# Reading an antibody interface, swap by swap

The surface this antibody covers is formed mainly by two helices, with an adjoining loop and a stretch of strand. It belongs to a putative pterin-4-alpha-carbinolamine dehydratase from Dinoroseobacter shibae, and it offers a hydrophobic patch among charged side chains and exposed backbone.

Target sequence: MAQKLDDSTRDEHLAPLMRAGWEMVEGRDAIKKTFVFGDFTEAFAFMTGTALWAEKWDHHPEWSNVYKTVEVTLTTHDVGGLSELDIKLASKMDNLA

The binder is an Fv, the paired variable domains of a heavy chain (HC) and a light chain (LC).

Starting design: VH: QITLKESGPTLVKPTQTLTLTCTFSGFSLSSSVASASWIRQPPGKALEWLALINGKDEKYNNPSLKSRLTVTKDTSKNQVVLTMTNMDPVDTATYYCARERTFSGFDYWGQGTLVTVSS VL: DIQMTQSPSSLSTSVGDRVTITCRASQGIFSNLAWYQQKPGKAPKLLIYEASTLASGVASRFSGSGSGTDFTFTISSLQPEDVATYFCQQLASESWTFGQGTKLEIK

Structure prediction before any mutation:
Amino acid sequence: MAQKLDDSTRDEHLAPLMRAGWEMVEGRDAIKKTFVFGDFTEAFAFMTGTALWAEKWDHHPEWSNVYKTVEVTLTTHDVGGLSELDIKLASKMDNLA
Amino acid sequence: QITLKESGPTLVKPTQTLTLTCTFSGFSLSSSVASASWIRQPPGKALEWLALINGKDEKYNNPSLKSRLTVTKDTSKNQVVLTMTNMDPVDTATYYCARERTFSGFDYWGQGTLVTVSS
Amino acid sequence: DIQMTQSPSSLSTSVGDRVTITCRASQGIFSNLAWYQQKPGKAPKLLIYEASTLASGVASRFSGSGSGTDFTFTISSLQPEDVATYFCQQLASESWTFGQGTKLEIK
Repeated sequence: MAQKLDDSTRDEHLAPLMRAGWEMVEGRDAIKKTFVFGDFTEAFAFMTGTALWAEKWDHHPEWSNVYKTVEVTLTTHDVGGLSELDIKLASKMDNLA
Repeated sequence: QITLKESGPTLVKPTQTLTLTCTFSGFSLSSSVASASWIRQPPGKALEWLALINGKDEKYNNPSLKSRLTVTKDTSKNQVVLTMTNMDPVDTATYYCARERTFSGFDYWGQGTLVTVSS
Repeated sequence: DIQMTQSPSSLSTSVGDRVTITCRASQGIFSNLAWYQQKPGKAPKLLIYEASTLASGVASRFSGSGSGTDFTFTISSLQPEDVATYFCQQLASESWTFGQGTKLEIK
């Protein structure tokens, strides 16, 4: 069961993601990032690859795709904020992109 | 195949400014996940991370050198450029550029270029 | 800065032996640690990231473990081509730091 990030250490967990271009969503305990690819096929391949891991971990992004652009938001509804699952999936998405 | 190559002067006099260029092949620096770092290694010593520029053009410098370092990106040439001011003989090192992914360390490195600082 | 201390600083052992190198962080870094191999005159090569995940194309005899402050790198059966210096690196703080290295030689 996912647990919400501990307030005392959450900034250290999130710092590498912020350095990689993720940002906090205003008004939510969530992170977001926009991925831009060379064409639609690359964007769709990214989403397909991500979907495999999202299903494996039972943790799915809030996301949309227009052409070569994929907009991603991650949060954990069960705990009302960011959990280690969000960090884990964010890292996987950066490595798949 | 992804490759990185450093270019620039191999000899610099004290107080001069060093400019090094890293050229990427096989990977586009216009990608939203393109993150590049400069790292140096003095002869016989540990690696020292210098600076990073990420896919959003945000820049992070090693705090111990912060005012001396500038990192920029030229996506049209697929290049990352390091500028380091006020060079000193203690800055003699091999300078590497490297690609970084979140939590994954540096998976691709250039071959490195030895920069000697002496009068 | 988070200091990374490796042990031992050098090691000499035989082909086929198990090699163990440790890395200690001066404060907690979770699993945000990588291991590199560097041969003379060459750039480092990434072997392991996130403390225990093998990088693409890296031989299965290499492994890593640990979390928090204490980390271990293992070569299960030393091969002649593994002669190199090995470094750990933390990726947890604003300024990334490397261990001083462990020079591995064959007797």

Residues are numbered sequentially along each chain, not by an antibody scheme. Every structure and outcome here comes from computation, and none from measurement. Each variant is built on and compared with the best design so far, called the working design.

## Around the helices and the strand

Would a variant with HC Y60P and LC A92L bind less well than the starting design?

Prediction: Yes, less well. HC Tyr60 rests against target Arg19, while LC Ala92 only grazes target Glu12. The variant cannot be placed reliably on the target. Proline removes the ring and may distort the backbone, and leucine may crowd its neighbours, but their effects cannot be separated.

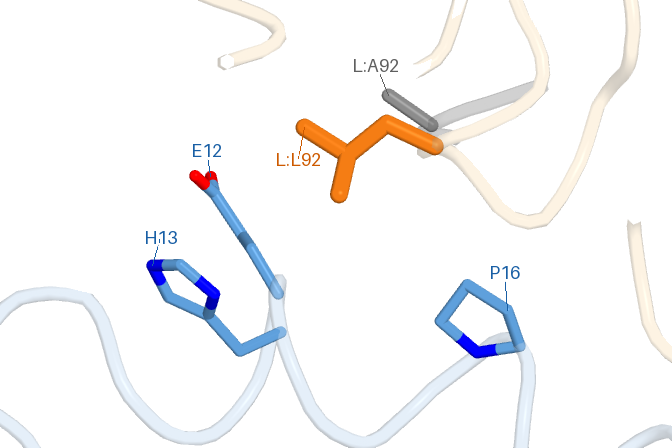
LC A92L, overlaid on the earlier pose, with the old side chain gray, the new one orange, and target Glu12, His13 and Pro16 blue. Here and below, any dashes link polar atoms that lie close in one sampled model; only those that persist from model to model count as bonds in the text.

Does HC R101V make the binder stick better?

Prediction: No, it makes binding worse. HC Arg101, in CDR-H3, hydrogen-bonds to the backbone of target Asp94 and Ala97 and lies against Asn95. Valine's short side chain cannot make such bonds, a plausible cause, although the variant's own contacts are uncertain.

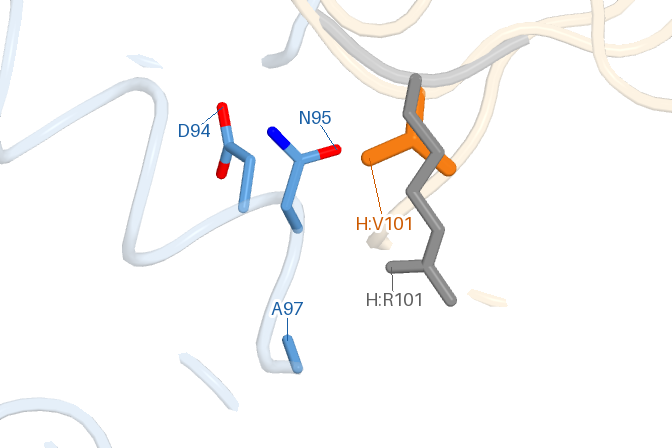
HC R101V beside target Asp94, Asn95 and Ala97.

True or false: HC S32F would outperform the working design.

Prediction: False, it would underperform. HC Ser32, in CDR-H1, hydrogen-bonds to the strand backbone at target Val36. Phenylalanine yields no dependable structure of the complex. It lacks the hydroxyl and may be too bulky to sit so near the strand.

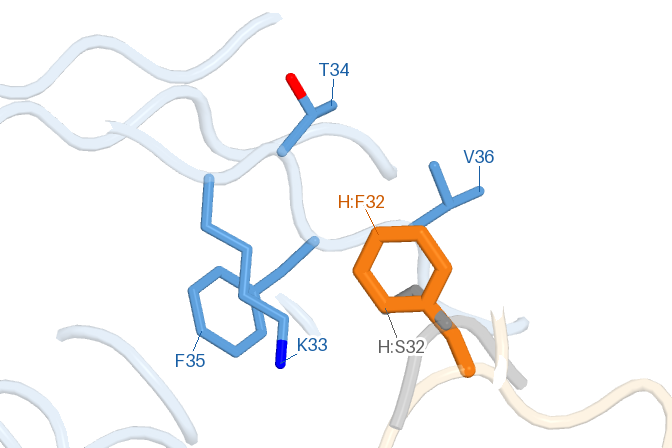
HC S32F along target Lys33, Thr34, Phe35 and Val36.

Does combining HC R101Y with LC W96D reduce the binder's hold?

Prediction: Yes, the hold is reduced. The pair removes both the backbone-bonding HC arginine and the LC Trp96 ring that leans on target Arg19. Aspartate could in principle pair with Arg19, but there is no trustworthy pose to suggest that it does.

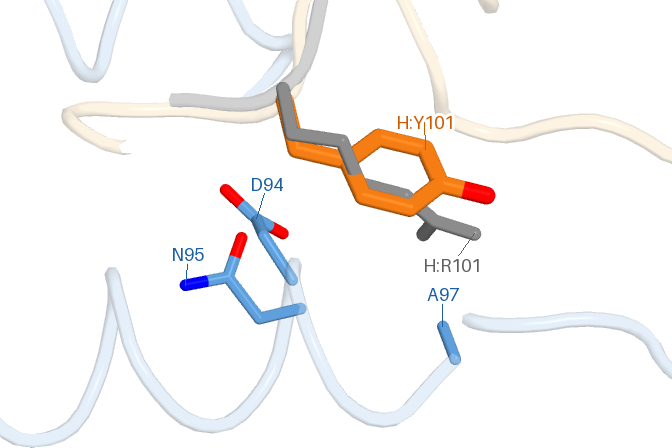
HC R101Y near target Asp94, Asn95 and Ala97.

Do HC E58I and HC F103Y together tighten or loosen the modelled complex?

Prediction: They loosen it. HC Glu58 only brushes target Met18, whereas HC Phe103 nestles between the helices against target Pro16, Leu17, Ile87 and Ser91. A tyrosine hydroxyl may be costly to bury in this mostly nonpolar patch, but two swaps and an unresolved pose leave the cause open.

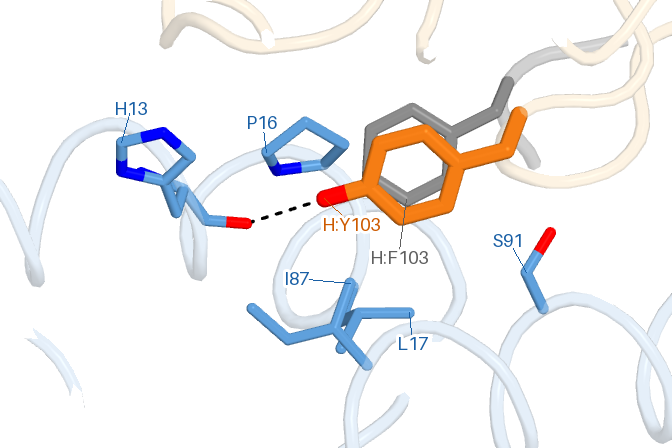
HC F103Y among target His13, Pro16, Leu17, Ile87 and Ser91.

Would HC R101Q bind less well than the working design?

Prediction: Yes, less well. Glutamine can donate hydrogen bonds, but it is uncharged and shorter than the arginine that reaches target Asp94 and Ala97. Its placement is uncertain, though the result suggests that polarity alone is not enough.

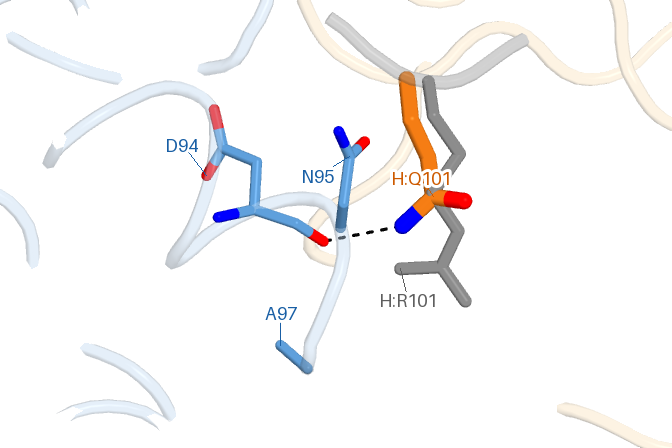
HC R101Q with target Asp94, Asn95 and Ala97.

## CDR-L1 and CDR-H3 across the helices

Does LC F30L help the binder stick to the target?

Prediction: Yes, it improves binding. LC Phe30 lies against target His13. Leucine keeps that contact and adds target Thr9, so a branched side chain may fit the start of this helix better than a flat ring does. LC F30L enters the working design.

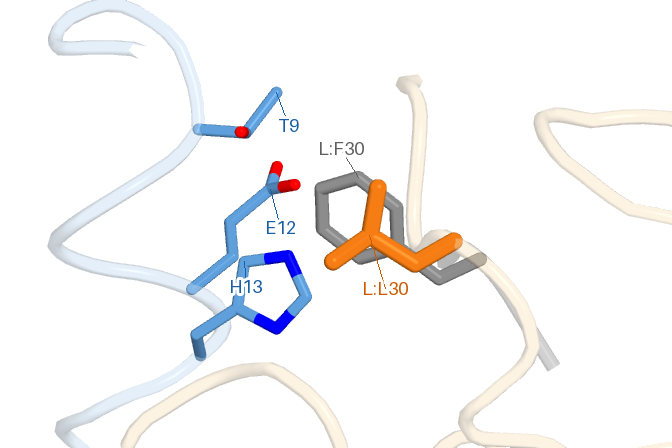
LC F30L beside target Thr9, Glu12 and His13.

True or false: HC R101N with HC F103D would beat this working design.

Prediction: False, it would fall far short. HC Arg101 now bonds to the backbone of target Asp94, Asn95 and Ala97, a span asparagine is unlikely to cover. Aspartate, meanwhile, offers a charge where HC Phe103 covers the hydrophobic patch. Either could hurt, and no clear binding arrangement emerges.

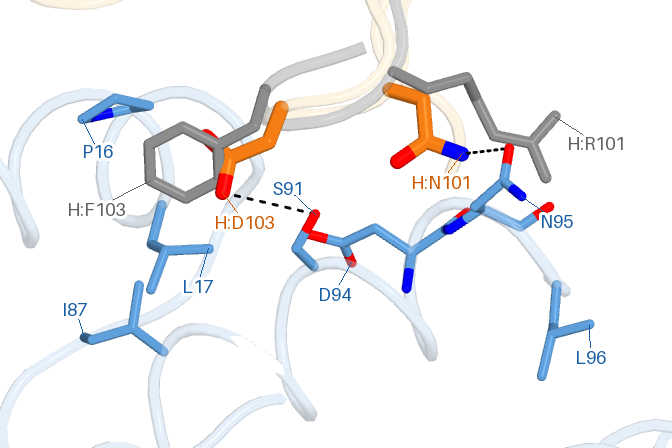
HC F103D and HC R101N with target residues including Leu17, Ile87, Asp94 and Asn95.

Does LC I29Y weaken the hold on the target?

Prediction: No, the hold is about the same. LC Ile29 hardly meets target Glu12. Tyrosine settles against target Thr9, and its backbone hydrogen-bonds to Glu12, but LC Leu30 loses its contact with target His13. The gains and the loss may cancel, and the swap is not kept.

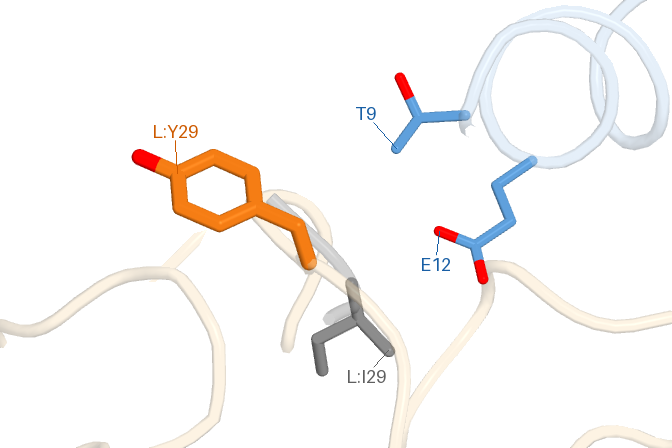
LC I29Y near target Thr9 and Glu12, with the old binder overlaid on the new pose.

Does pairing HC S35R with HC T102Y tighten or loosen the complex?

Prediction: It loosens it greatly. HC Thr102 fits against target Leu17, Ser91 and Asp94 and hydrogen-bonds to Asp94, while HC Ser35 just reaches target Arg19. Tyrosine may overfill the first site, and arginine may bring like charges together at the second. Without a reliable pose, both remain inferences.

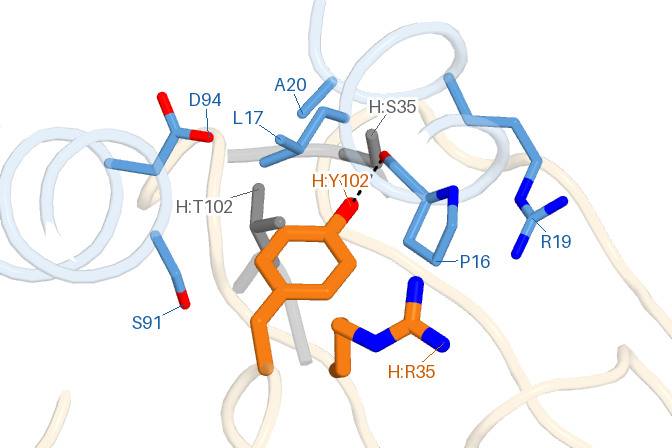
HC T102Y and HC S35R with target residues including Leu17, Arg19, Ser91 and Asp94.

Would HC R101L bind less well than the working design?

Prediction: Yes, far less well. Leucine might mimic the way arginine's stem lies against target Asn95, but it cannot replace the side chain's hydrogen bonds to the target backbone. That is a likely explanation, though the model settles on no convincing complex.

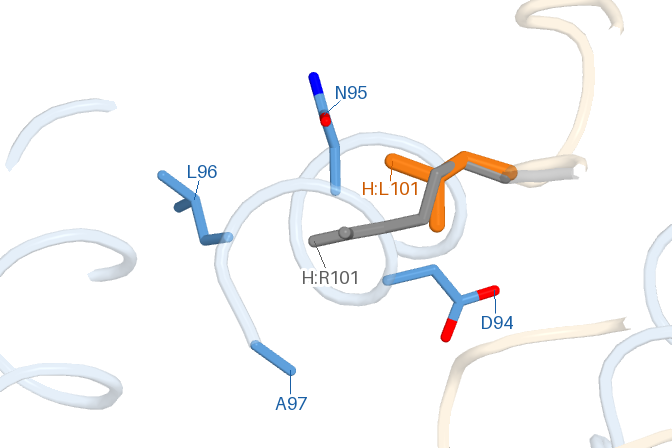
HC R101L beside target Asp94, Asn95, Leu96 and Ala97.

Do LC L30E and LC E50P make the binder stick better?

Prediction: No, they make binding much worse. LC Leu30 contacts target Thr9 and His13, and LC Glu50 skims target Ser91. The variant's geometry is unclear. The new glutamate could be repelled by target Glu12, and proline could bend CDR-L2 out of shape.

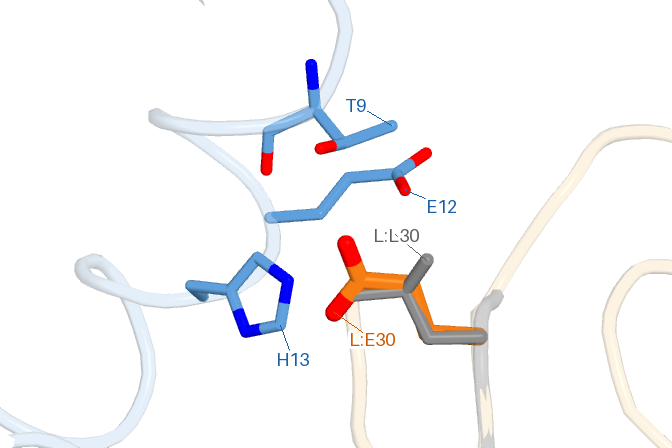
LC L30E, overlaid on the earlier pose, near target Thr9, Glu12 and His13.

## Target Arg19 and the surrounding surface

True or false: LC W96L would outperform the working design.

Prediction: True, and by a wide margin. Leucine rests against target Arg19, as tryptophan does. Elsewhere, HC Glu100 gains a salt bridge with Arg19, and the backbone of HC Ser32 gains a hydrogen bond to target Lys33. The smaller side chain may give Arg19 room to meet its charged partner. LC W96L joins the working design.

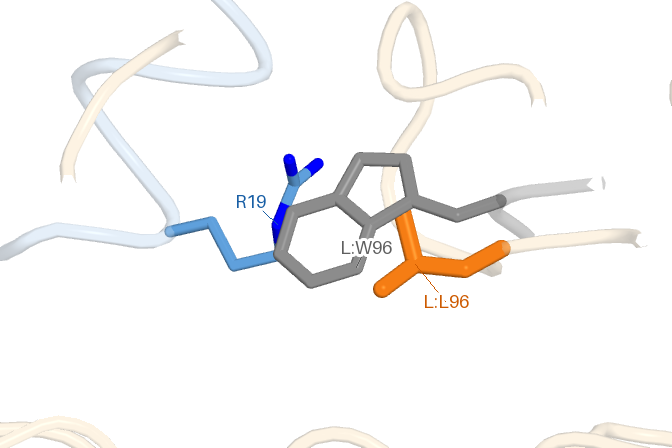
LC W96L beside target Arg19.

Does HC R101T reduce the binder's hold?

Prediction: Yes, the hold is reduced. Here HC Arg101 bonds to the backbone of target Asp94 and Asn95, whereas threonine scarcely reaches Asn95. The bond from HC Ser32 to target Lys33 also disappears. This supports the idea that the position needs both length and hydrogen-bond donors.

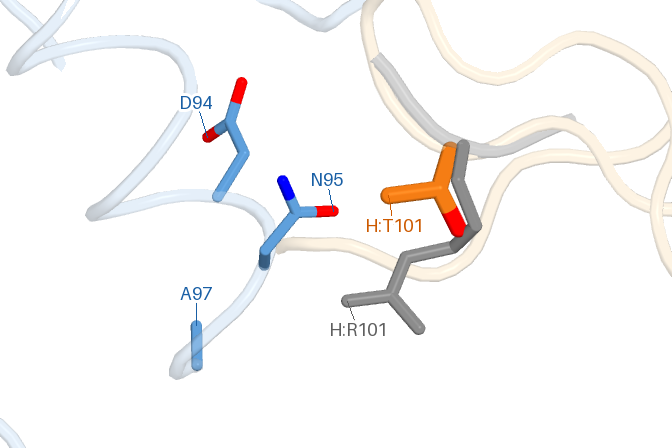
HC R101T near target Asp94, Asn95 and Ala97.

Do LC L30K and LC S93I tighten or loosen the modelled complex?

Prediction: They loosen it sharply. Lysine retains the contacts of LC Leu30 with target Glu12 and His13 but loses Thr9. Isoleucine gives up the hydrogen bond from the LC Ser93 backbone to target Arg19, and LC Ala92 stops resting on target Glu12. CDR-L3 may have shifted, though neither swap can be blamed alone.

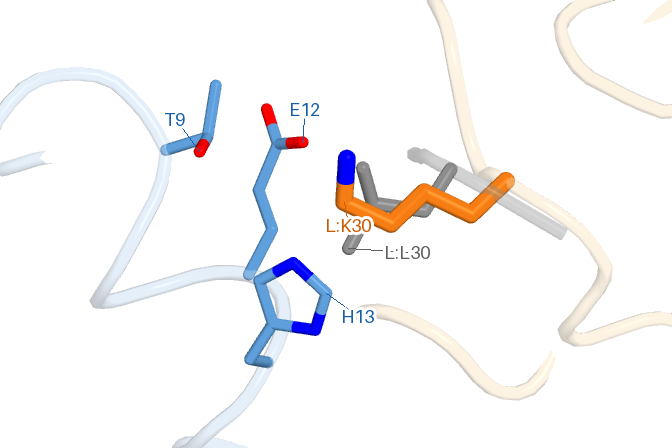
LC L30K with target Thr9, Glu12 and His13.

Would a variant with HC S32M and HC T102H bind less well?

Prediction: Yes, much less well. Methionine makes no lasting contact where HC Ser32 bonds to target Lys33. HC Thr102 touches target Ala20 and hydrogen-bonds to Asp94, while histidine trades Ala20 for Asn95 and bonds to the Asp94 backbone instead. HC Tyr60 also loses its bond to the target Met18 backbone, and HC Phe103 parts from target Ile87, suggesting that added bulk displaces nearby loops.

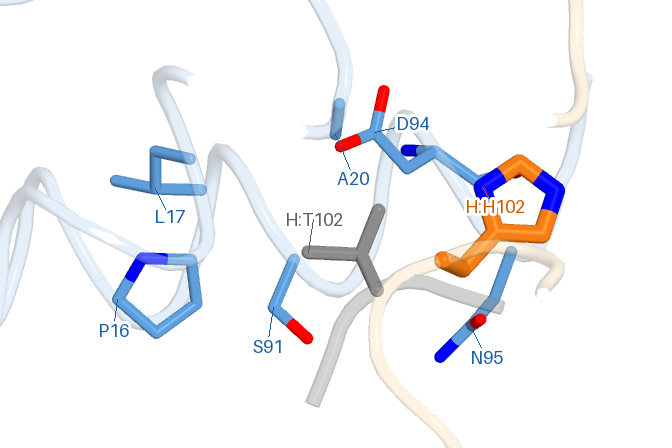
HC T102H with target residues including Ala20, Asp94 and Asn95.

Does combining HC S104I with LC E94L help the binder stick?

Prediction: Yes, it improves binding. LC Glu94 only brushes target Ala15 and Arg19, while leucine makes a nonpolar contact with Ala15. HC position 104 stays at the fringe of target Asn95. HC Asn54 gains contact with target Ala20, and HC Arg101 exchanges its bonds to the backbone of target Asp94 and Asn95 for one to the Asn95 side chain. Neither swap is tested alone, and both are carried forward.

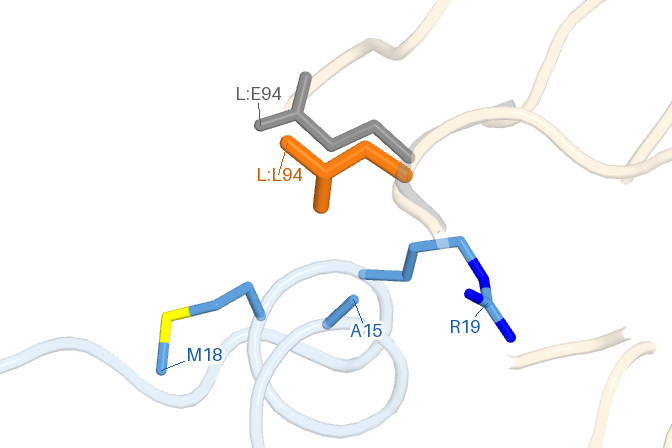
LC E94L near target Ala15, Met18 and Arg19.

True or false: HC L52V would outperform the working design.

Prediction: False, the two would roughly tie. Valine sits against target Arg19, which HC Leu52 now only grazes. The backbone of LC Leu94 gains a hydrogen bond to Arg19, but those of LC Leu91 and LC Ser93 lose theirs. The exchange appears to balance out, and the swap is left behind.

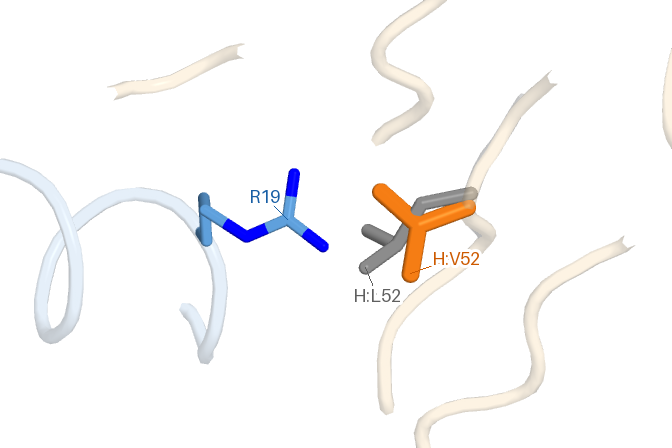
HC L52V beside target Arg19.

## The whole interface

The best design carries LC F30L, LC E94L, LC W96L and HC S104I. It is predicted to bind far better than the start, and its interface is modelled with confidence.

Final design: VH: QITLKESGPTLVKPTQTLTLTCTFSGFSLSSSVASASWIRQPPGKALEWLALINGKDEKYNNPSLKSRLTVTKDTSKNQVVLTMTNMDPVDTATYYCARERTFIGFDYWGQGTLVTVSS VL: DIQMTQSPSSLSTSVGDRVTITCRASQGILSNLAWYQQKPGKAPKLLIYEASTLASGVASRFSGSGSGTDFTFTISSLQPEDVATYFCQQLASLSLTFGQGTKLEIK

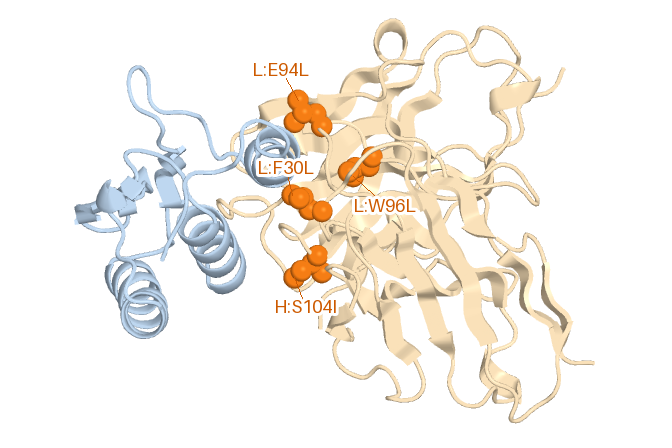
The final complex, with the target pale blue, the binder pale orange and the side chains that differ from the start as orange spheres.

The predictions favor a binder that surrounds target Arg19. HC Glu100 supplies the opposite charge, HC Tyr60 and LC Leu96 pack alongside, and the CDR-L3 backbone offers hydrogen bonds. Leucine in place of tryptophan at LC 96 gives the largest predicted gain. Nearby, HC Asn54 and HC Lys56 bond to the target backbone, and the lysine pairs with target Glu23.

In CDR-H3, the favored residues are a long, hydrogen-bonding arginine at HC 101, a compact threonine at HC 102 for target Asp94, and a nonpolar phenylalanine at HC 103 between the helices. The evidence is strongest for arginine, since the other two change only in paired swaps. Toward the edges, the models prefer a small serine at HC 32 beside the strand, leucine at LC 30 and, less certainly, leucine at LC 94 against target Ala15.

The predictions argue against replacing HC Arg101 or adding bulk at HC 32. More tentatively, they disfavor large rings at HC 102, polar groups at HC 103, either charge at LC 30, and proline at HC 60 or LC 50.